# Fitting a nanobody to an alphaproteobacterial Killer protein

A surface that mixes exposed hydrocarbon with charged groups poses a double problem: a binder must cover the nonpolar parts without burying charges that have no partner. The Killer protein from Alphaproteobacteria presented such a surface to a 124-residue nanobody. All structures and binding outcomes here were computed, and none was measured.

Target: MIKSFRDKRTAALAEGTAPKGVSTDIARRAVVKLFLIDTATRIEDLRVPPGNELEKLKGDRAGQHSIRVNRQWRICFVWRDGDAYETELVDYHS

Starting nanobody: QVQLQESGGGLVQAGGSLRLSCAASGRTSRIISLGWFRQAPGKEREFVATVLWKFGTLVYADFVKGRFTLSRDNAKNMVYLQMNSLKPEDTAVYYCGAKGPSPYGELEPGEYYWGQGTQVTVSS

The predicted pose of the binder on its target:
């Protein structure tokens, strides 16, 4: 389950409010990904669907995982004891 | 603060169909999601299907594979699960689940509300 958010925009998104600077289409896709994180009980649950591109992060985000929303956006979170913490919608500009 | 009432469970032969209903009442104006979960004996509760209320997006668990169809009646705050091509492995207690906003703070997650559950039994 999601146990905390990193910032207010991700928390508002989870409640169904598209953040400033995020299109409605991206928000709709991101809220599905947040729901998948919230219902997962093991990190491996998030390998499905494979479009999640579940990744363990390195560098400045070492200790986090991410799943893909689209080419530009990911959701990052700390996975601990079956729960997600510091859940954040992140602009990757890739 | 949200009450959920399930109905439509029962005993059915493999290959059969059932339609589950869930009515939400109480403080329903801020529902984030409303949908179905199930729990078989000795297993953890698993997600089946939900509507993400504000966007109207339907989400299905992978194991559904088109066999179940979720629909909603916004005016009545109801969701329905049409279950077709039922298999013995679909045998479980089916729970209606709603997520509401966090009561604890803006960085805190929303809170789940659960119905009493309805038994679905699929015989071979």
């Amino acid at each position: 389950m999601i146990k905390s958010f990193r910032d207010k925009r991700t928390a508002a998104l989870a409640e169904g409010t598209a953040p400033k600077g995020v299109s409605t289409d991206i928000a709709r896709r991101a809220v599905v990904k947040l729901f998948l994180i919230d219902t997962a009980t093991r990190i491996e649950d998030l390998r499905v669907p494979p479009g999640n591109e579940l990744e363990k992060l390195k560098g400045d985000r070492a200790g986090q995982h991410s799943i893909r929303v689209n080419r530009q956006w990911r959701i990052c979170f700390v996975w601990r004891d079956g729960d997600a913490y510091e859940t954040e919608l992140v602009d990757y500009h890739s | 603060q949200v009450q959920l009432q399930e109905s439509g469970g029962g005993l059915v032969q493999a290959g059969g169909s059932l339609r589950l209903s869930c009515a939400a009442s109480g403080r329903t104006s801020r529902i984030i999601s409303l949908g179905w979960f199930r729990q078989a004996p000795g297993k953890e509760r698993e997600f089946v299907a939900t509507v993400l209320w504000k966007f109207g997006t339907l989400v299905y668990a992978d194991f559904v594979k088109g066999r179940f169809t979720l629909s909603r009646d916004n005016a009545k705050n109801m969701v329905y699960l049409q279950m077709n091509s039922l298999k013995p492995e679909d045998t479980a207690v089916y729970y209606c689940g709603a997520k509401g906003p966090s009561p604890y703070g803006e960085l805190e997650p929303g809170e789940y509300y659960w119905g009493q559950g309805t038994q679905v039994t699929v015989s071979s």

Numbering is sequential along each chain, without antibody conventions. Each round altered the baseline, the best design up to that point.

## Round 1: S33Q and S102T

The binder's Ser33 (CDR1) and Ser102 (CDR3) grazed the target's Phe35 and Glu15, respectively. Introducing S33Q and S102T decreased predicted affinity, and both were dropped. Gln33 packed against Phe35 and Thr102 hydrogen-bonded to Glu15, so the added contacts did not explain the loss.

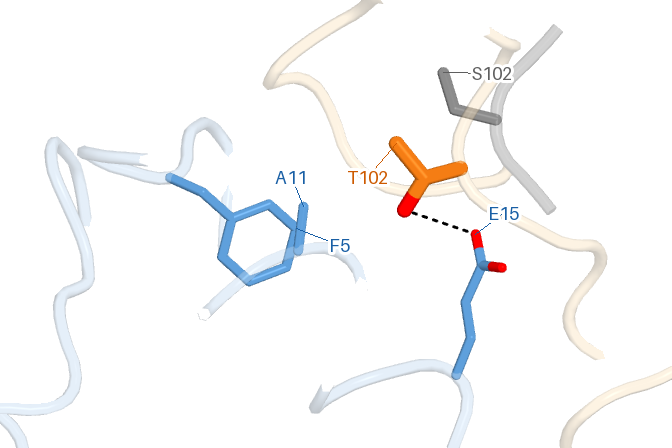
S102T near the target's Phe5, Ala11 and Glu15, with the old side chain gray, the new one orange and target residues blue. Dashes in these pictures mark polar contacts in a single prediction; a bond that most other predictions lack is treated as absent in the text.

## Round 2: E106G

Glu106 in CDR3 formed a salt bridge with the target's Lys8. Modelled engagement improved with E106G, which entered the baseline. Gly106 only brushed the target's Ala11, but the binder's Ser102 gained a backbone hydrogen bond to Glu15. Glycine may have let the loop settle, outweighing the lost ion pair.

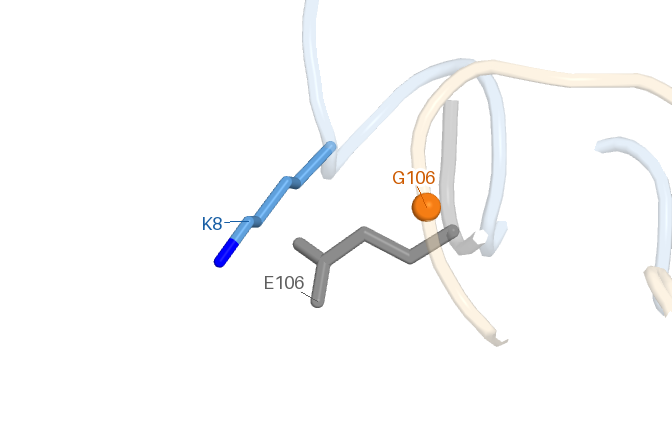
E106G beside the target's Lys8.

## Round 3: P101L and P109Q

In CDR3, Pro101 skimmed the target's Glu15 and Pro109 rested on Lys3. The predicted affinity conferred by P101L and P109Q trailed the baseline's, and neither was kept. Leu101 packed on Glu15, Gln109 hydrogen-bonded to Asp38 and the Ile2 backbone, and the binder's Val59 left Phe35. Removing both prolines perhaps loosened the loop.

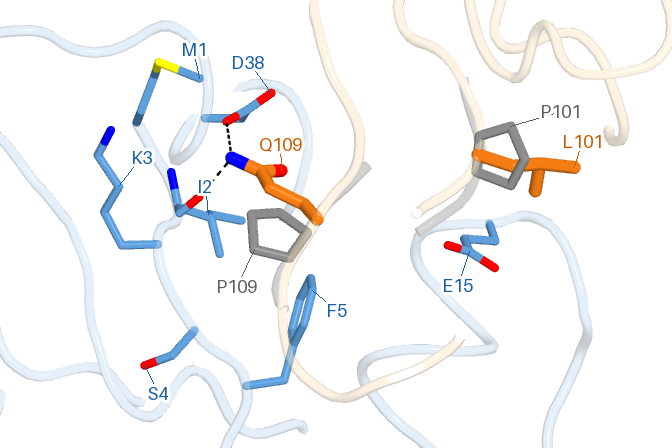
P101L and P109Q near the target's Ile2, Lys3, Glu15 and Asp38.

## Round 4: I32V, W53V, P101K and L107T

The binder's Ile32 and, faintly, Pro101 touched the target's Glu15, while Trp53 (CDR2) had no steady partner. Leu107 (CDR3) lay along target residues 6–8, its backbone hydrogen-bonded to that of Phe5. Introducing I32V, W53V, P101K and L107T increased predicted affinity, and all four were retained.

Val32 and Lys101 packed on Glu15, and Val53 stayed unengaged. Thr107 kept the backbone bond and packed on Phe5 in place of Arg6. A cation near Glu15 plausibly helped, although no substitution could be credited alone.

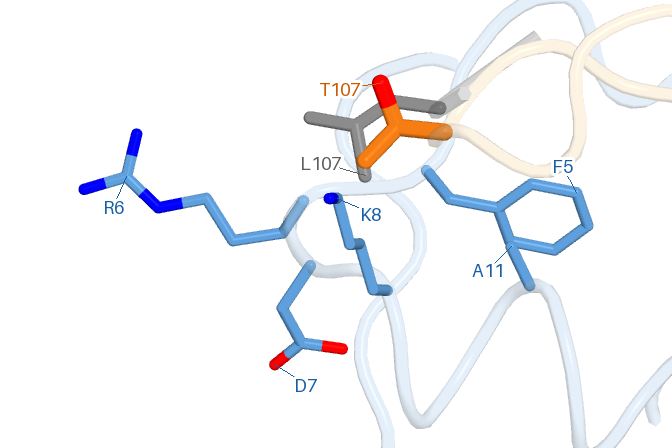
L107T alongside the target's Phe5, Arg6, Asp7 and Lys8.

## Round 5: T50V and T57W

In CDR2, Thr50 lay against the target's Phe35, while Thr57 just reached its Arg28 and Val32. Modelled engagement fell sharply with T50V and T57W, which were discarded. Val50 still met Phe35, and Trp57 spread from Gly16 to Val31. The indole may have crowded its neighbors, since the binder's Leu52 lost the target's Val32 and Phe35, and Phe55 lost Ala27.

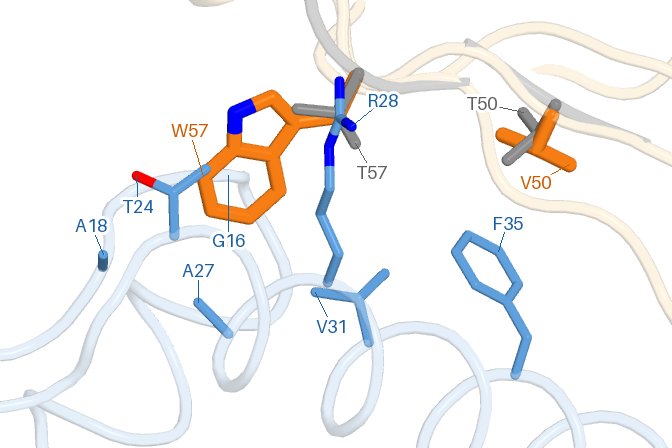
T50V and T57W near the target's Arg28, Val31 and Phe35, with the old binder laid onto the new pose.

## Round 6: K99H and G106Y

Lys99 in CDR3 formed a salt bridge with the target's Asp38, and Gly106 sat lightly by Lys8 and Ala11. The predicted affinity conferred by K99H and G106Y fell far short of the baseline's, which stood. His99, shorter and mostly neutral, scarcely reached Asp38. Tyr106 packed on Asp7, Lys8 and Ala11, while the binder's Thr107 lost its backbone bond to Phe5. Either lost anchor could have been responsible.

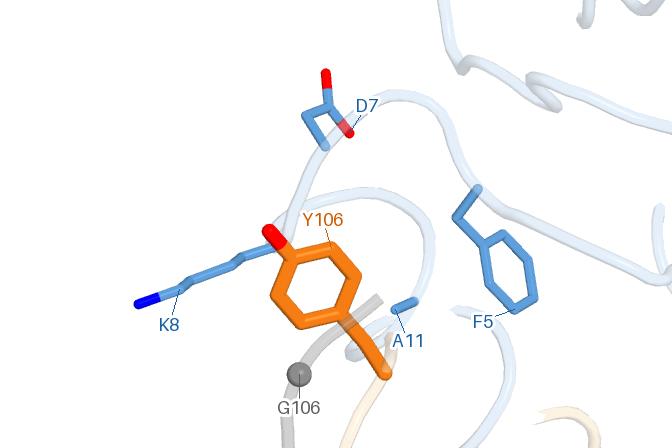
G106Y near the target's Phe5, Asp7, Lys8 and Ala11.

## Round 7: V59S

Val59 in CDR2 covered the target's Val32 and Phe35. Introducing V59S greatly decreased predicted affinity, and valine stayed. Ser59 held only Phe35, and the binder's Asp62 parted from the target's Val48. A small hydroxyl-bearing side chain was probably poor cover for this nonpolar patch.

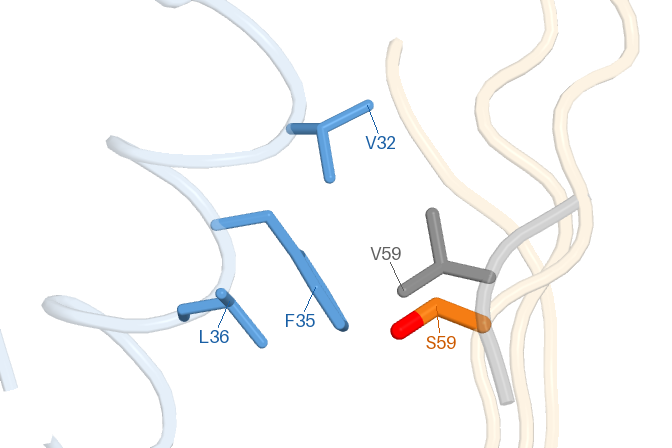
V59S facing the target's Val32, Phe35 and Leu36.

## Round 8: F55S, V59A, S102I and P109K

Phe55 in CDR2 spanned the target's Gly16, Ala27, Arg28 and Val31. The binder's Val59, Ser102 and Pro109 met the target's Val32 and Phe35, Glu15, and Lys3, respectively. Modelled engagement dropped steeply with F55S, V59A, S102I and P109K, and none was adopted.

The pose shifted, carrying Ile102 to the target's Ile2, Ser4 and Phe5. Ser55 and Lys109 hardly made contact, and Ala59 kept only Phe35. Stripping nonpolar surface from CDR2 was a likely contributor.

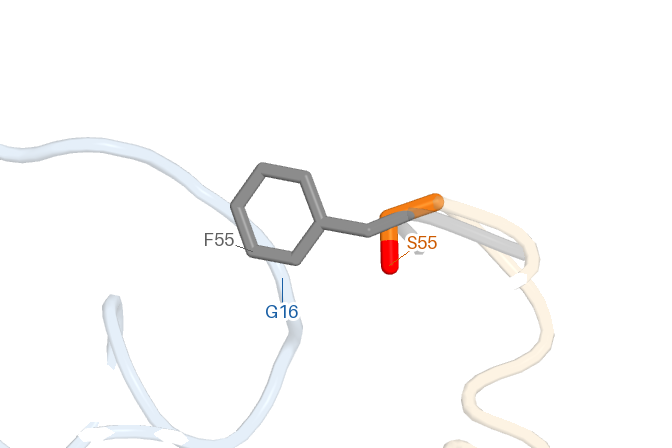
F55S beside the target's Gly16, with the old binder laid onto the new pose.

## Round 9: F55Y

The binder's Phe55 bridged the target's Gly16 and the helix bearing Ala27, Arg28 and Val31. The predicted affinity conferred by F55Y roughly equalled the baseline's, so phenylalanine remained. Tyr55 hydrogen-bonded to the Gly16 backbone and reached Thr24 but lost Val31, apparently an even trade.

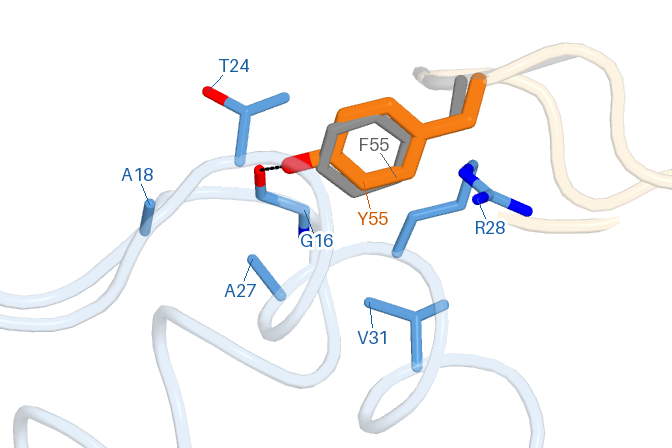
F55Y among the target's Gly16, Thr24, Ala27, Arg28 and Val31.

## Round 10: T57I

The binder's Thr57 made glancing contact with the target's Arg28 and Val32. Introducing T57I left predicted affinity essentially unchanged, and it was not kept. Ile57 packed on both, and framework Glu44 gained a hydrogen bond to the target's Thr41. Position 57 seemed to accept moderate bulk without profiting from it.

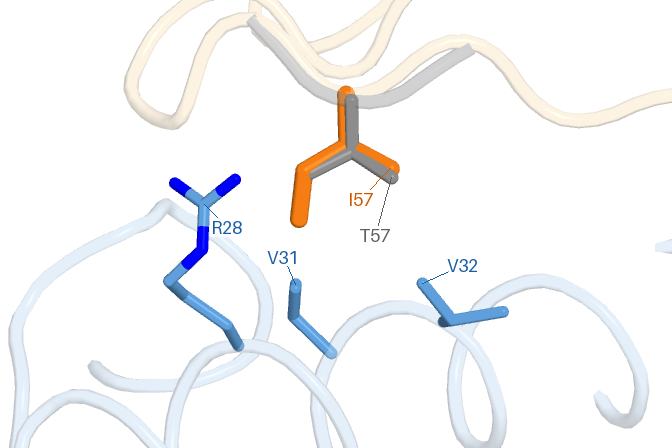
T57I near the target's Arg28, Val31 and Val32.

## Round 11: S102R and Y112W

In CDR3, Ser102 had a backbone hydrogen bond to the target's Glu15, while Tyr112 touched Met1 and hydrogen-bonded to Asp38. Modelled engagement rose with S102R and Y112W, and both joined the baseline.

Arg102 kept the backbone bond, lay across Ala11 and Ala12, and formed a salt bridge with Glu15. Trp112 gave up the hydrogen bond but covered Phe35, Asp38 and Thr39. Phe35 also gained the binder's Ser33 and lost its Val59. Charge pairing and broader aromatic packing may each have contributed.

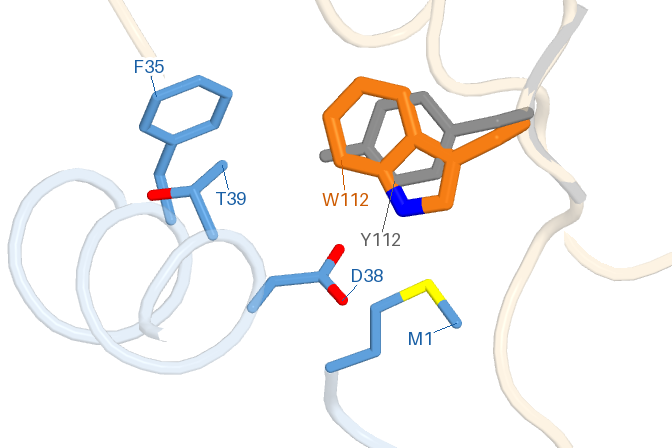
Y112W near the target's Met1, Phe35, Asp38 and Thr39.

## Round 12: K54G, F55H, R102Q and G106R

The binder's Lys54 (CDR2) touched the target's Gly16, and Phe55 linked Gly16 to the nearby helix. Arg102 paired with Glu15, and Gly106 grazed Lys8 and Ala11. The predicted affinity conferred by K54G, F55H, R102Q and G106R lay far below the baseline's, and all were dropped.

Gly54 lost contact, His55 held only Arg28, Gln102 kept just the backbone bond, and Arg106 merely brushed Ala11. Losing nonpolar packing and a salt bridge together probably explained the decline.

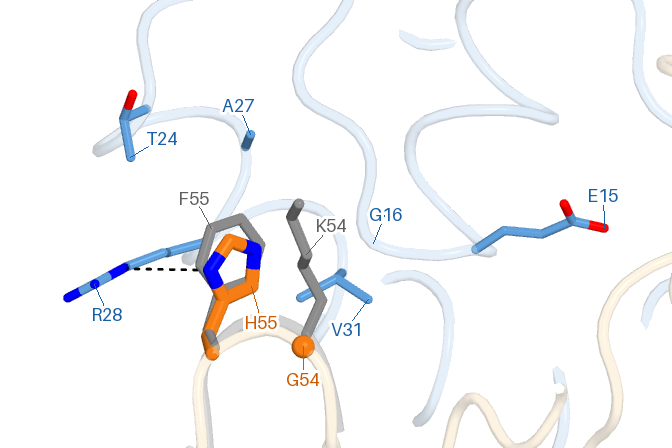
K54G and F55H near the target's Gly16, Ala27, Arg28 and Val31.

## Round 13: K54P

The binder's Lys54 rested against the target's Gly16. Introducing K54P had little effect on predicted affinity, and lysine stayed. Pro54 touched both Glu15 and Gly16, suggesting that a positive charge was dispensable here.

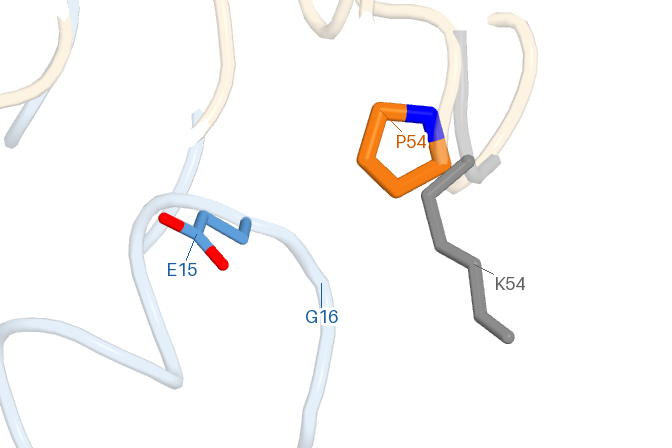
K54P beside the target's Glu15 and Gly16.

## Round 14: V59I

The binder's Val59 now packed only on the target's Val32. Modelled engagement with V59I was comparable to the baseline, which was retained. Ile59 also reached Phe35, but valine apparently already supplied enough nonpolar cover.

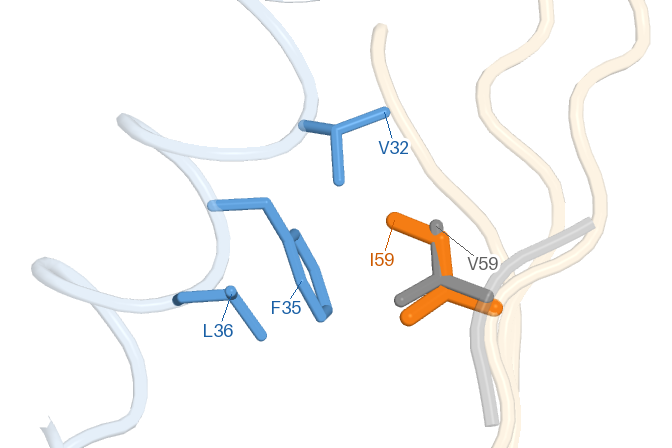
V59I facing the target's Val32, Phe35 and Leu36.

## Round 15: V32S

The binder's Val32 leaned on the target's Glu15. The predicted affinity conferred by V32S was close to the baseline's, and the substitution was set aside. Ser32 scarcely reached Glu15, so this packing probably contributed little.

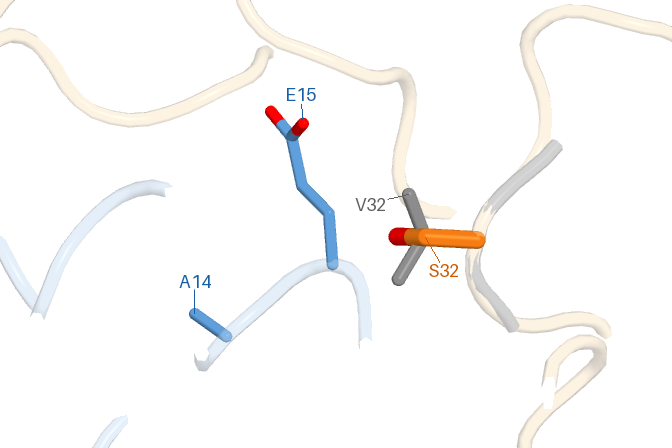
V32S near the target's Ala14 and Glu15.

## Round 16: T107Y

The binder's Thr107 touched the target's Phe5, Asp7 and Lys8 and shared a backbone hydrogen bond with Phe5. Introducing T107Y left predicted affinity about the same, and threonine remained. Tyr107 packed on target residues 6–8, while Arg102 lost Ala12. The backbone bond persisted with leucine, threonine and tyrosine alike, which may explain the tolerance.

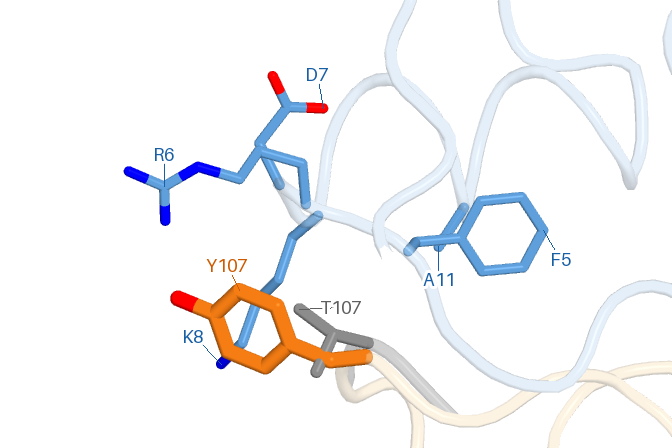
T107Y alongside the target's Phe5, Arg6, Asp7 and Lys8.

## Round 17: T50W

The binder's Thr50 abutted the target's Phe35. Modelled engagement declined with T50W, which was discarded. Trp50 still touched Phe35, but the binder's Ser33 and Leu52 no longer did. The indole probably displaced them, at a cost that a new hydrogen bond from Lys54 to the Gly16 backbone did not repay.

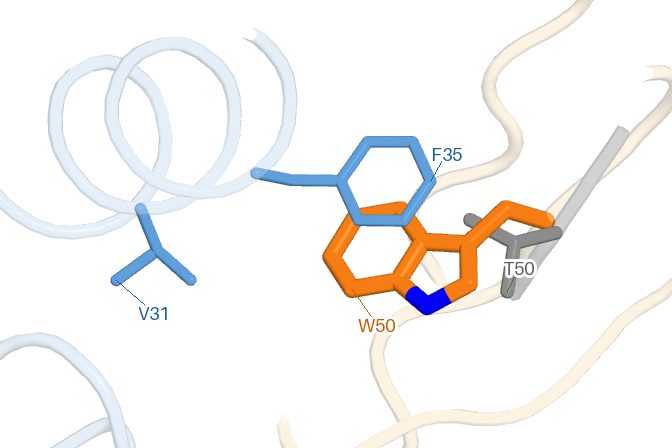
T50W near the target's Val31 and Phe35.

## What the target asks of a binder

The best design came from round 11 and carried I32V, W53V, P101K, S102R, E106G, L107T and Y112W. Its confidently modelled interface was predicted to be far better than the starting one.

Final nanobody: QVQLQESGGGLVQAGGSLRLSCAASGRTSRIVSLGWFRQAPGKEREFVATVLVKFGTLVYADFVKGRFTLSRDNAKNMVYLQMNSLKPEDTAVYYCGAKGKRPYGGTEPGEWYWGQGTQVTVSS

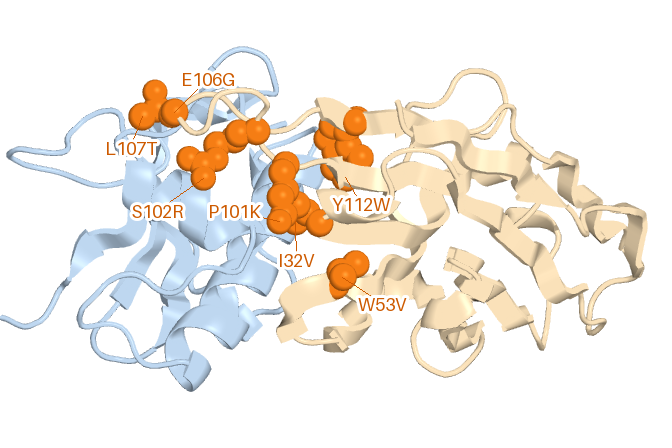
The final complex, with the target pale blue, the binder pale orange and side chains that differ from the start as orange spheres.

The predictions favored nonpolar cover for the target's Val31, Val32, Phe35 and Thr39. The binder supplied it through framework Phe37 and Phe47, Leu52, phenylalanine or tyrosine at 55, and valine or isoleucine at 59. They also favored glycine at 106, with the backbone at 107 bonded to the target's Phe5. Lys99 and Arg102 answered the target's Asp38 and Glu15, and Trp112 extended the packing, although these three were only varied in combination.

Binder positions 32, 54 and 107 tolerated quite different side chains. The predictions disfavored serine at 59 and tryptophan at 50 and, less certainly, tryptophan at 57, smaller polar residues at 55, replacement of Pro109 and bulk at 106. Added contacts tended not to pay when they displaced existing ones.